Tuning a minibinder against endoribonuclease YbeY

The surface that the binder covered on endoribonuclease YbeY, from an unclassified Elusimicrobiota bacterium, was a stretch of beta sheet with its neighboring loops and a flanking helix. It offered exposed aromatic rings, with charged side chains around the rim. Nothing here was measured: the structures and the binding outcomes were all predictions.

Target sequence: MKKKKITSQKIRVHKFNTSKEVPEELHNKIREIVFRTLKYERHNSGCELAVILTSDDEIQKLNSQYLDREAPTDILCFPYNEKGSIAGDIFISLDRAEEQAEEYGNTFKQEILFLVIHGVLHLLDWRDDTESSRRKMLRRQEEILNDFIT

Starting binder, 66 residues: GVDEIVEKLLKMSPEEVQKELNKMSKKEIKAVADRLLELEPEVTDPKLKENVYITFFLAMGEFQSQ

Predicted starting complex, target first:
Amino acid sequence: MKKKKITSQKIRVHKFNTSKEVPEELHNKIREIVFRTLKYERHNSGCELAVILTSDDEIQKLNSQYLDREAPTDILCFPYNEKGSIAGDIFISLDRAEEQAEEYGNTFKQEILFLVIHGVLHLLDWRDDTESSRRKMLRRQEEILNDFIT
Amino acid sequence: GVDEIVEKLLKMSPEEVQKELNKMSKKEIKAVADRLLELEPEVTDPKLKENVYITFFLAMGEFQSQ
Repeated sequence: MKKKKITSQKIRVHKFNTSKEVPEELHNKIREIVFRTLKYERHNSGCELAVILTSDDEIQKLNSQYLDREAPTDILCFPYNEKGSIAGDIFISLDRAEEQAEEYGNTFKQEILFLVIHGVLHLLDWRDDTESSRRKMLRRQEEILNDFIT
Repeated sequence: GVDEIVEKLLKMSPEEVQKELNKMSKKEIKAVADRLLELEPEVTDPKLKENVYITFFLAMGEFQSQ
């Protein structure tokens, strides 16, 4: 008899259109924190996620073409759900992550992982469109990151 | 398969690529975009690499519009 297990997930990490170095260890950590976020949120239905580490230029092109706003953004999520599972692409600007890491006193790696968690929570329908929901989401991101680091 | 489709698209002008993408299903377009993400680090020729970026941009655009 085959035991019911956590559905296997397809979590891919890509570097695309950026000159910034991203060591393989960070690719592995990104895949791991995606998995940890899903487990922390008790999501067992399977997933097909891609995390694309890219440049401000790439995200701005995608954002300006498909959203009526031109705004700098550190993360862009495209949900791609097929019935019953979580699927989507999470684009992260390495340029913005580096800038934010310096601003907040975090490491580059920590800032990227924080943004990855944010993207996964968004694909899980977490909202940050009110002050209250934004604070709840940030608290959860901090909880997950702290659990991951320790 | 998707490799053959991508190979063809990378030889086309942006206008021709868009016409081909318009004929494809949302699932096929996503497969093209995913393959381009995988392929990009293997491409060393600057001209071909530029075509990867253009084709990816057009594919993501069409994917979102459908």

The binder initially made contact through its third and fourth helices. From the third, K30 and D34 formed salt bridges with target D89 and R12, respectively, L37 lay against target H14, F16 and I52, and E40 touched F16. From the fourth, V52, Y53 and F56 gathered around that same F16 ring, F57 leaned on the target's helix, and M60, F63 and Q64 spread over target F78, Y80 and F91.

Each step mutated the parent sequence, meaning the best design up to then, and was compared with it. Mutated positions always belong to the binder.

1. L to I at position 36 sent computed binding sharply down. L36, in the third helix, had only grazed target F16, yet the variant could not be placed on the target with confidence. So faint a contact hardly explained the loss; perhaps beta-branched isoleucine suited the helix less well.

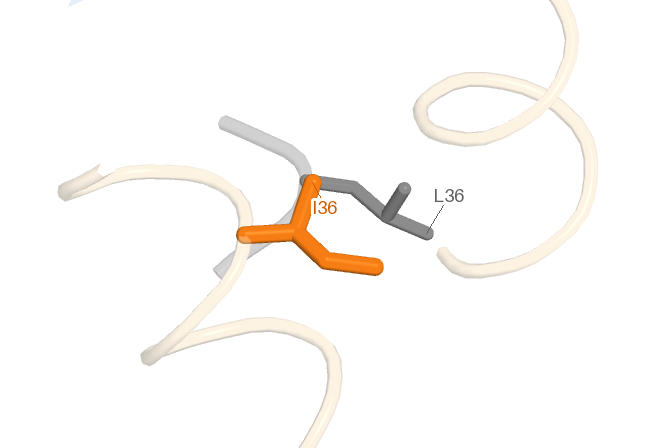
L to I at position 36, with no target residue near enough to draw; in the close-ups, old side chains are gray, new ones orange and target residues blue. Here and below, any dashes link polar atoms that lie close in one sampled model; the discussion ignores those that don't recur across predictions.

2. With K to P at position 30 and Y to R at position 53, predicted binding fell steeply. No reliable complex emerged. K30 had rested on target Y80 and paired with D89, while Y53 had covered target F16 and N17. Proline removed a charge and tends to disrupt helices, and arginine replaced a packing ring, so either could have been responsible.

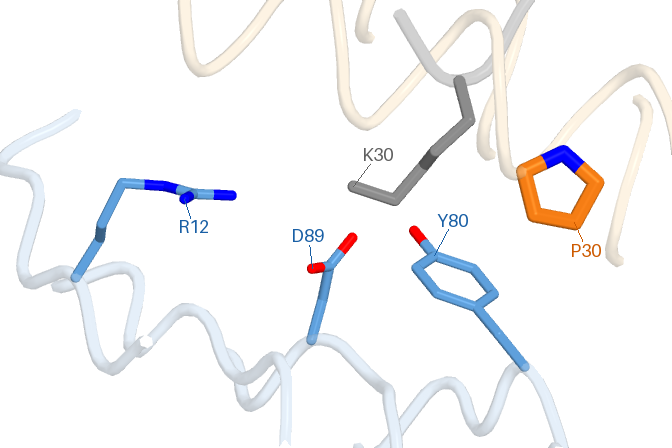
K to P at position 30, with target R12, Y80 and D89.

3. F to R at position 57 raised computed binding, and the variant became the parent sequence. The phenylalanine had lain against target K61, L62 and Q65, with a backbone hydrogen bond to Y66. Arginine kept the packing on K61 and L62 and reached target E58 to form a salt bridge, which apparently outweighed the nearby positive charge of K61. Elsewhere, binder K30 gained a hydrogen bond to target Y80.

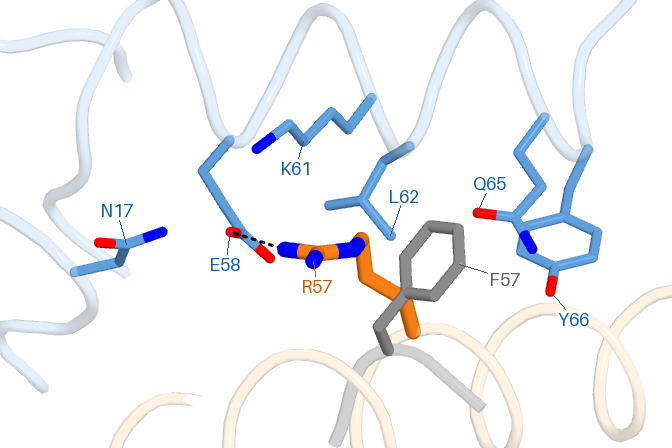
F to R at position 57, with target E58, K61, L62 and Q65.

4. F to K at position 56 brought a large drop in predicted binding. F56 had packed against target F16 and F91, and with lysine the binding mode became uncertain. A flexible, charged chain was probably a poor substitute for a flat ring between aromatic neighbors.

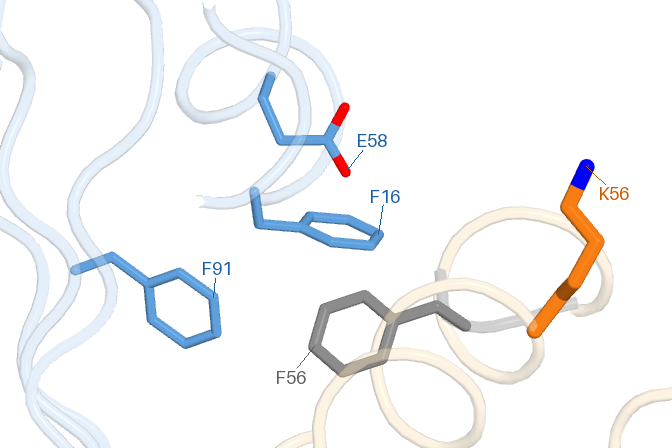
F to K at position 56, with target F16, E58 and F91.

5. Three mutations, V to A at position 52, R to F at position 57 and L to I at position 58, took computed binding far down. No dependable arrangement was found. Alanine shortened a side chain that had touched target F16, phenylalanine could not pair with target E58, and L58 had only brushed target Q65 and Y66. Their separate costs could not be told apart.

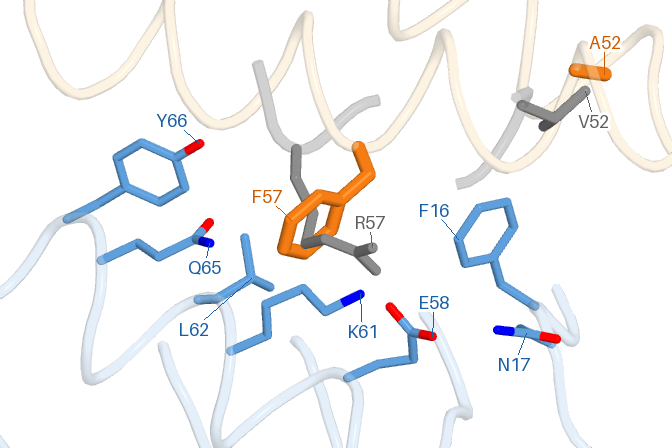
R to F at position 57 and V to A at position 52, with target F16, E58, K61 and L62.

6. D to T at position 34 with R to Y at position 57 lowered predicted binding. Tyrosine lay on target K61 and Q65 and hydrogen-bonded to Q65, but gave up the salt bridge to E58 and the packing on L62. In this parent's model, D34 had merely sat near the like-charged target D89, and threonine made no lasting contact. That suggested position 57 as the costlier change, without isolating it.

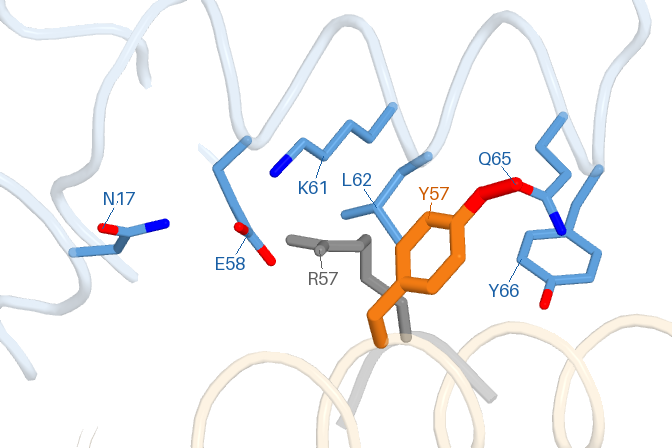
R to Y at position 57, with target E58, K61, L62 and Q65.

7. After E to Y at position 40, computed binding went down a long way. E40 had rested against target F16, and the variant found no convincing placement. A ring beside a ring can be favorable, but there may have been too little room for one here.

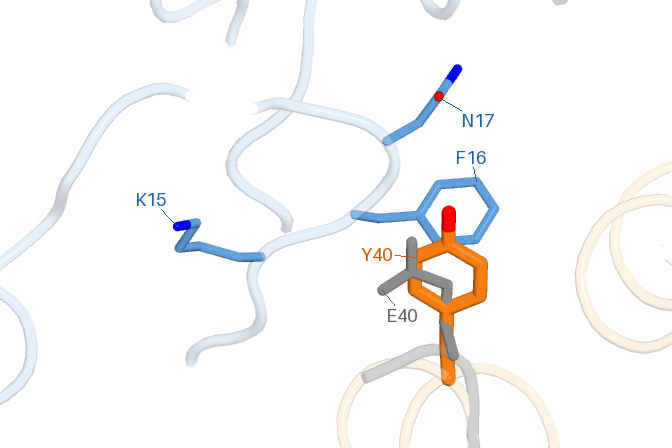
E to Y at position 40, with target K15, F16 and N17.

8. V to I at position 52, R to F at position 57 and L to I at position 58 together reduced predicted binding. I52 touched target F16 as valine had, while I58 lost the slight contact with target Q65 and Y66. F57 lay along target K61, L62 and Q65 without the E58 salt bridge, a likely cost. The milder fall than in step 5, which differed only at position 52, suggested that isoleucine filled that spot better than alanine.

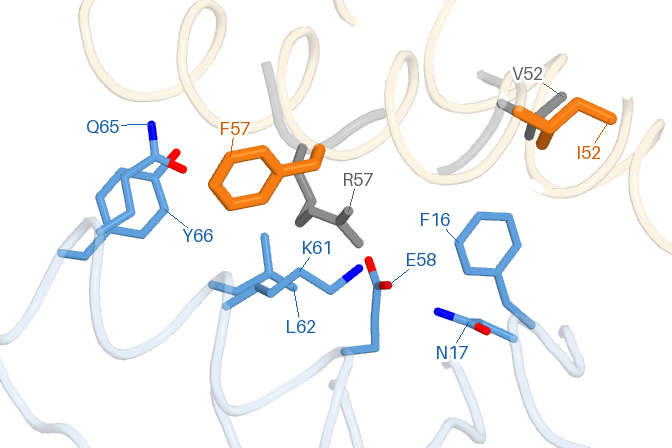
R to F at position 57 and V to I at position 52, with target F16, E58, K61 and Q65.

9. F to Y at position 56 and L to D at position 58 moved computed binding up, and both were carried into the new parent sequence. Y56 kept the ring against target F16 and F91, and D58 skimmed target Q65 and Y66 as leucine had. Binder M60 lost its contact with target F91. These contacts did not account for the gain, and neither mutation was tested alone.

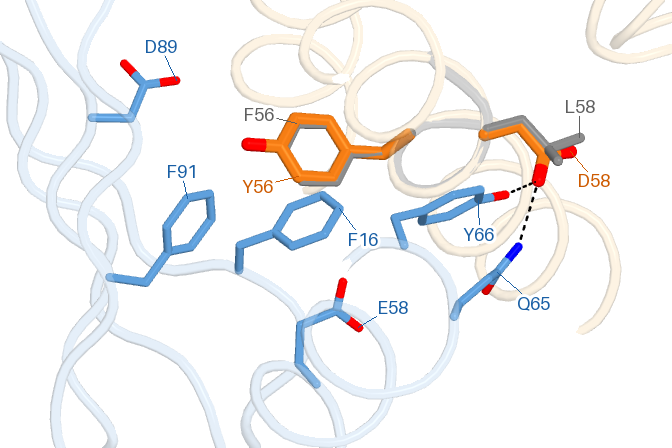
F to Y at position 56 and L to D at position 58, with target F16, Q65, Y66 and F91.

10. Combining V to I at position 52, D to N at position 58 and M to F at position 60 cut predicted binding heavily. In the parent, V52 had touched target F16, M60 had rested on target F78, and D58 had been marginal. The variant added bulk at both packing positions and removed a charge, but its placement was too uncertain to show which mattered.

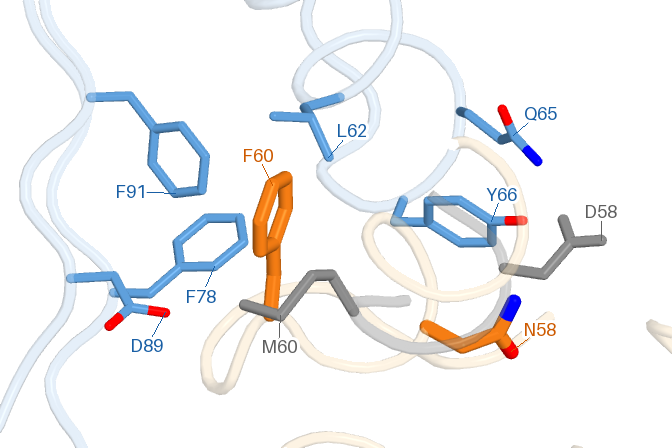
M to F at position 60 and D to N at position 58, with the variant laid onto the parent's pose beside target Q65, Y66, F78 and F91.

11. With K to N at position 30, V to I at position 52 and M to R at position 60, computed binding declined. N30 still touched target Y80 but lost the hydrogen bond to it and the salt bridge to D89. R60 took over the pairing with D89 and gave up methionine's packing on target F78, while I52 stayed on target F16. Moving the salt bridge at the expense of nonpolar contact seemed a poor trade.

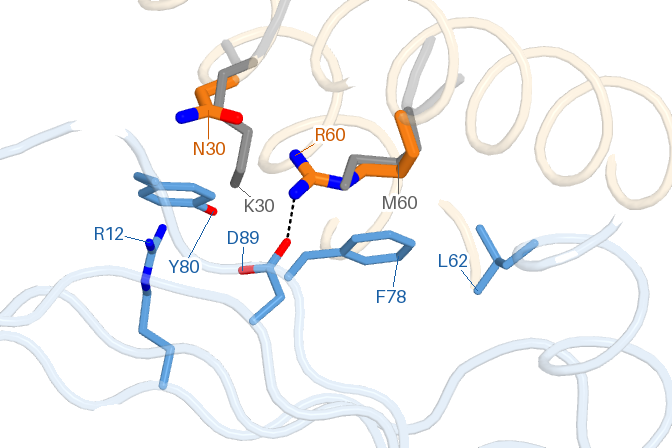
M to R at position 60 and K to N at position 30, with target F78, Y80 and D89.

12. M to F at position 60, on its own, drove predicted binding far below that of the parent sequence. Methionine had lain on target F78, and with phenylalanine no trustworthy complex was modelled. In this background, the rigid ring may have been unable to settle where the flexible chain had fitted.

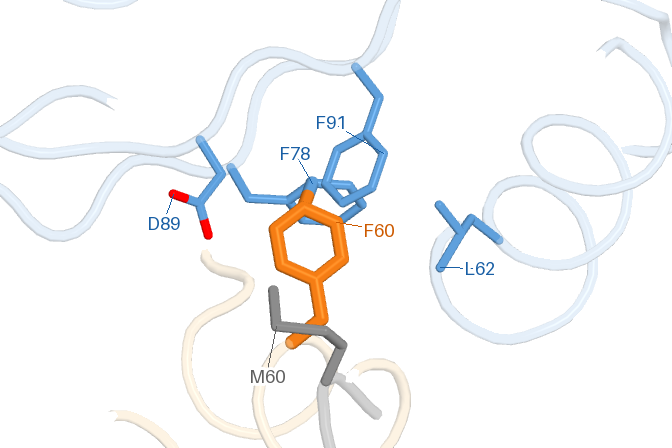
M to F at position 60, with target L62, F78 and F91.

13. Y to W at position 56 and D to G at position 58 produced a steep fall in computed binding. Tryptophan kept target F16 and F91 and also reached E58 and L62, but binder V52 came away from target F16 and binder R57 from target L62. G58 made no steady contact. The larger ring may have displaced its neighbors, and glycine may have loosened the fourth helix.

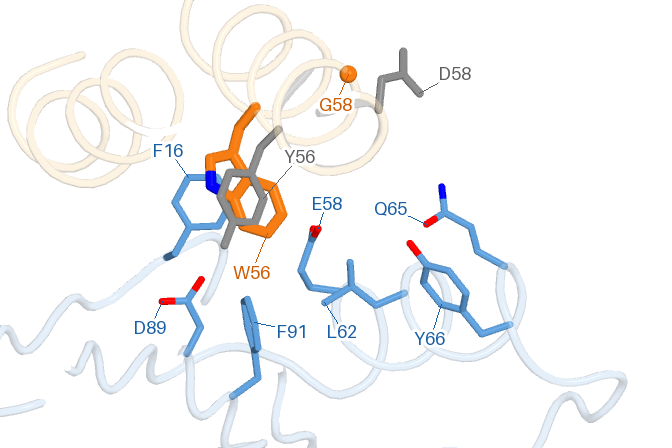
Y to W at position 56 and D to G at position 58, with target F16, E58, L62 and F91.

14. D to V at position 34 pulled predicted binding down markedly. In this parent, D34 had formed a salt bridge with target R12, despite the nearby acids E48 and D89. Valine only grazed target E48. Binder E38 picked up R12 instead, and binder V52 lost target F16, suggesting that the aspartate had helped to position the binder.

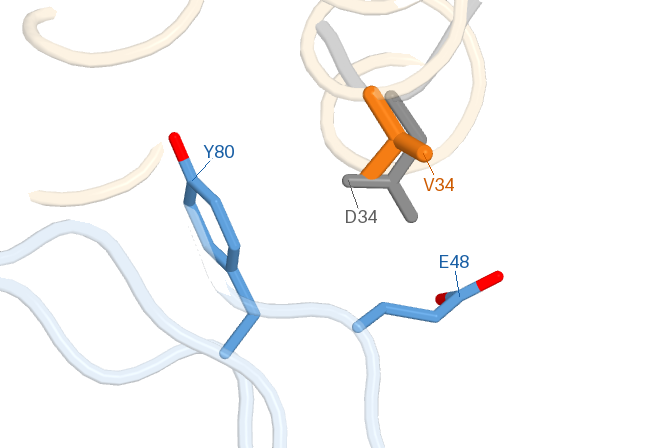
D to V at position 34, with the old binder laid onto the new pose beside target E48 and Y80.

15. L to K at position 37, E to L at position 40 and Y to R at position 56 left computed binding much lower. The variant had no well-defined seat on the target. All three original residues had touched target F16, with L37 also covering H14 and I52, and Y56 covering F91. Introducing positive charges into this largely nonpolar patch was probably costly.

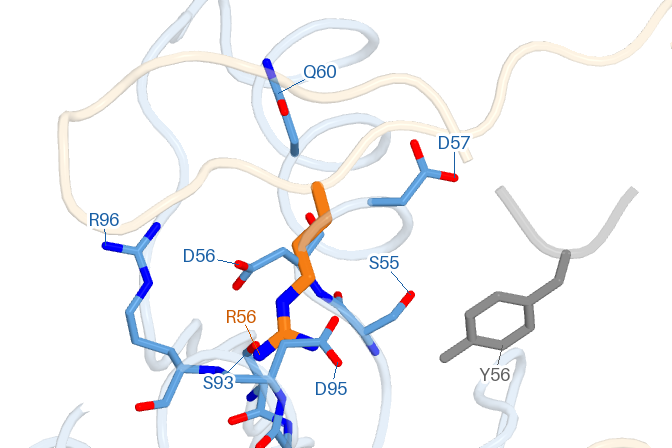
Y to R at position 56, with the variant laid onto the parent's pose and target S55, D56, D57 and R96 among the residues drawn.

16. Predicted binding after K to Q at position 30 and R to K at position 57 was far weaker. No credible complex was obtained. Glutamine lacked the charge that had paired with target D89, and lysine, though positive, might not have matched arginine's reach toward target E58. Either change could have done the damage.

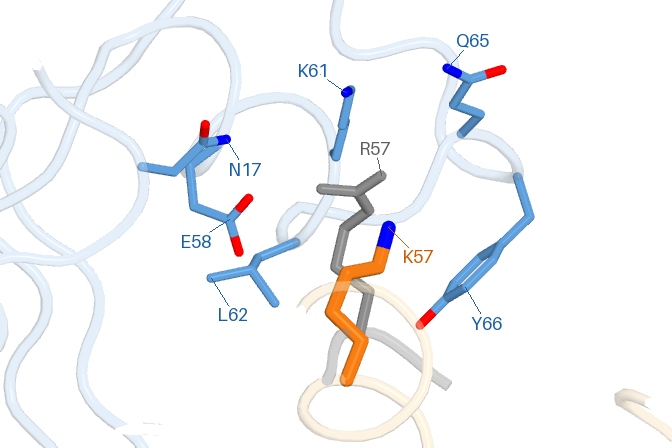
R to K at position 57, with target E58, K61 and L62.

17. D to E at position 34, R to E at position 57 and M to A at position 60 caused computed binding to plunge. The placement was unreliable, but the parent's contacts suggested reasons. E57 put an acid where arginine had paired with target E58, alanine removed most of the side chain on target F78, and E34 lengthened the partner of target R12.

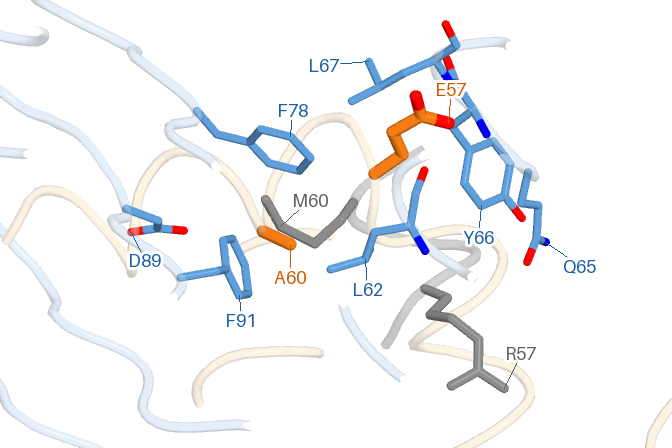
R to E at position 57 and M to A at position 60, with the variant laid onto the parent's pose beside target L62, Q65, F78 and F91.

18. With L to F at position 37, R to Q at position 57 and Q to L at position 64, predicted binding dropped a great deal. The binding mode was left unresolved. Phenylalanine may have crowded target H14, F16 and I52, glutamine could not form the salt bridge with target E58, and leucine replaced a polar residue that had lain on target F78.

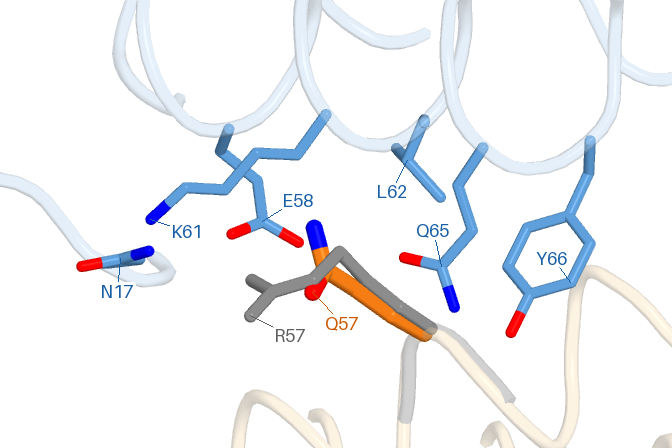
R to Q at position 57, with the variant laid onto the parent's pose beside target E58, K61 and L62.

19. P to E at position 41, Y to H at position 53 and M to F at position 60 lifted computed binding, and all three were kept. P41 had made no steady contact, whereas E41 lay against target H14 and hydrogen-bonded to it. H53 retained the packing on target F16 and N17 and added a hydrogen bond to N17. F60 spread across target L62, F78 and F91, where methionine had reached only F78. Binder E40 gained a hydrogen bond to the target's backbone at N17 and binder Q64 one to target Y80, while binder V52 left target F16. Since F60 alone had fared badly in step 12, its fit apparently depended on one or both accompanying mutations.

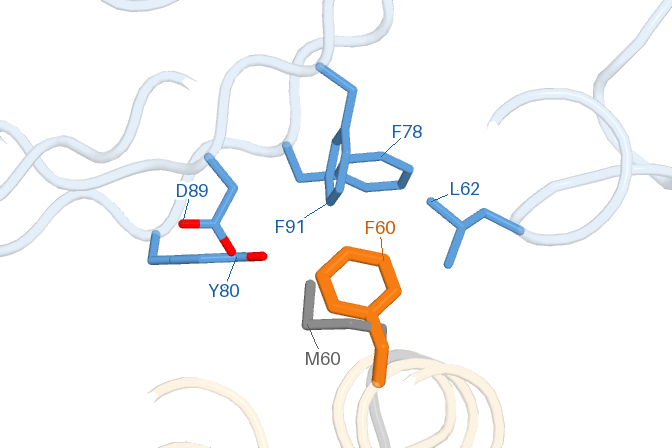
M to F at position 60, with target L62, F78 and F91.

The design from step 19 was the best overall, with a confidently modelled interface and predicted binding far above the starting level. It carried E41, H53, Y56, R57, D58 and F60.

Final sequence: GVDEIVEKLLKMSPEEVQKELNKMSKKEIKAVADRLLELEEEVTDPKLKENVHITYRDAFGEFQSQ

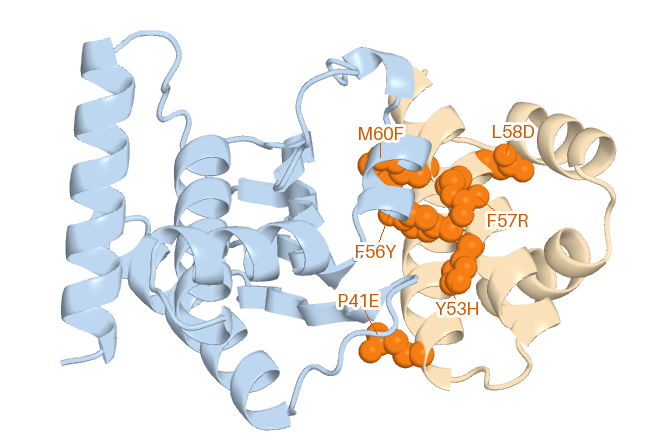
The final complex, with the target in pale blue, the binder in pale orange and side chains that differ from the start as orange spheres.

The predictions favored a binder that covered the target's aromatic patch with side chains of closely matched size. Around target F16 and F91, that meant leucine at binder position 37 and phenylalanine or tyrosine at 56. Binder F63 and Q64 covered target Y80 and F78. Position 60 suited a nonpolar side chain on target F78, either methionine or, in the company of E41 and H53, phenylalanine.

At the rim, the models favored complementary charges: binder R57 for target E58, K30 for target D89 and D34 for target R12. Binder E40, E41 and H53 supplied hydrogen bonds at target H14 and N17.

The changes to avoid, on these predictions, were lysine at 56, tyrosine at 40, valine at 34 and isoleucine at 36, each costly on its own. Every variant that replaced K30 or R57 also lost ground, as did the one with tryptophan at 56, although all of those carried other mutations too.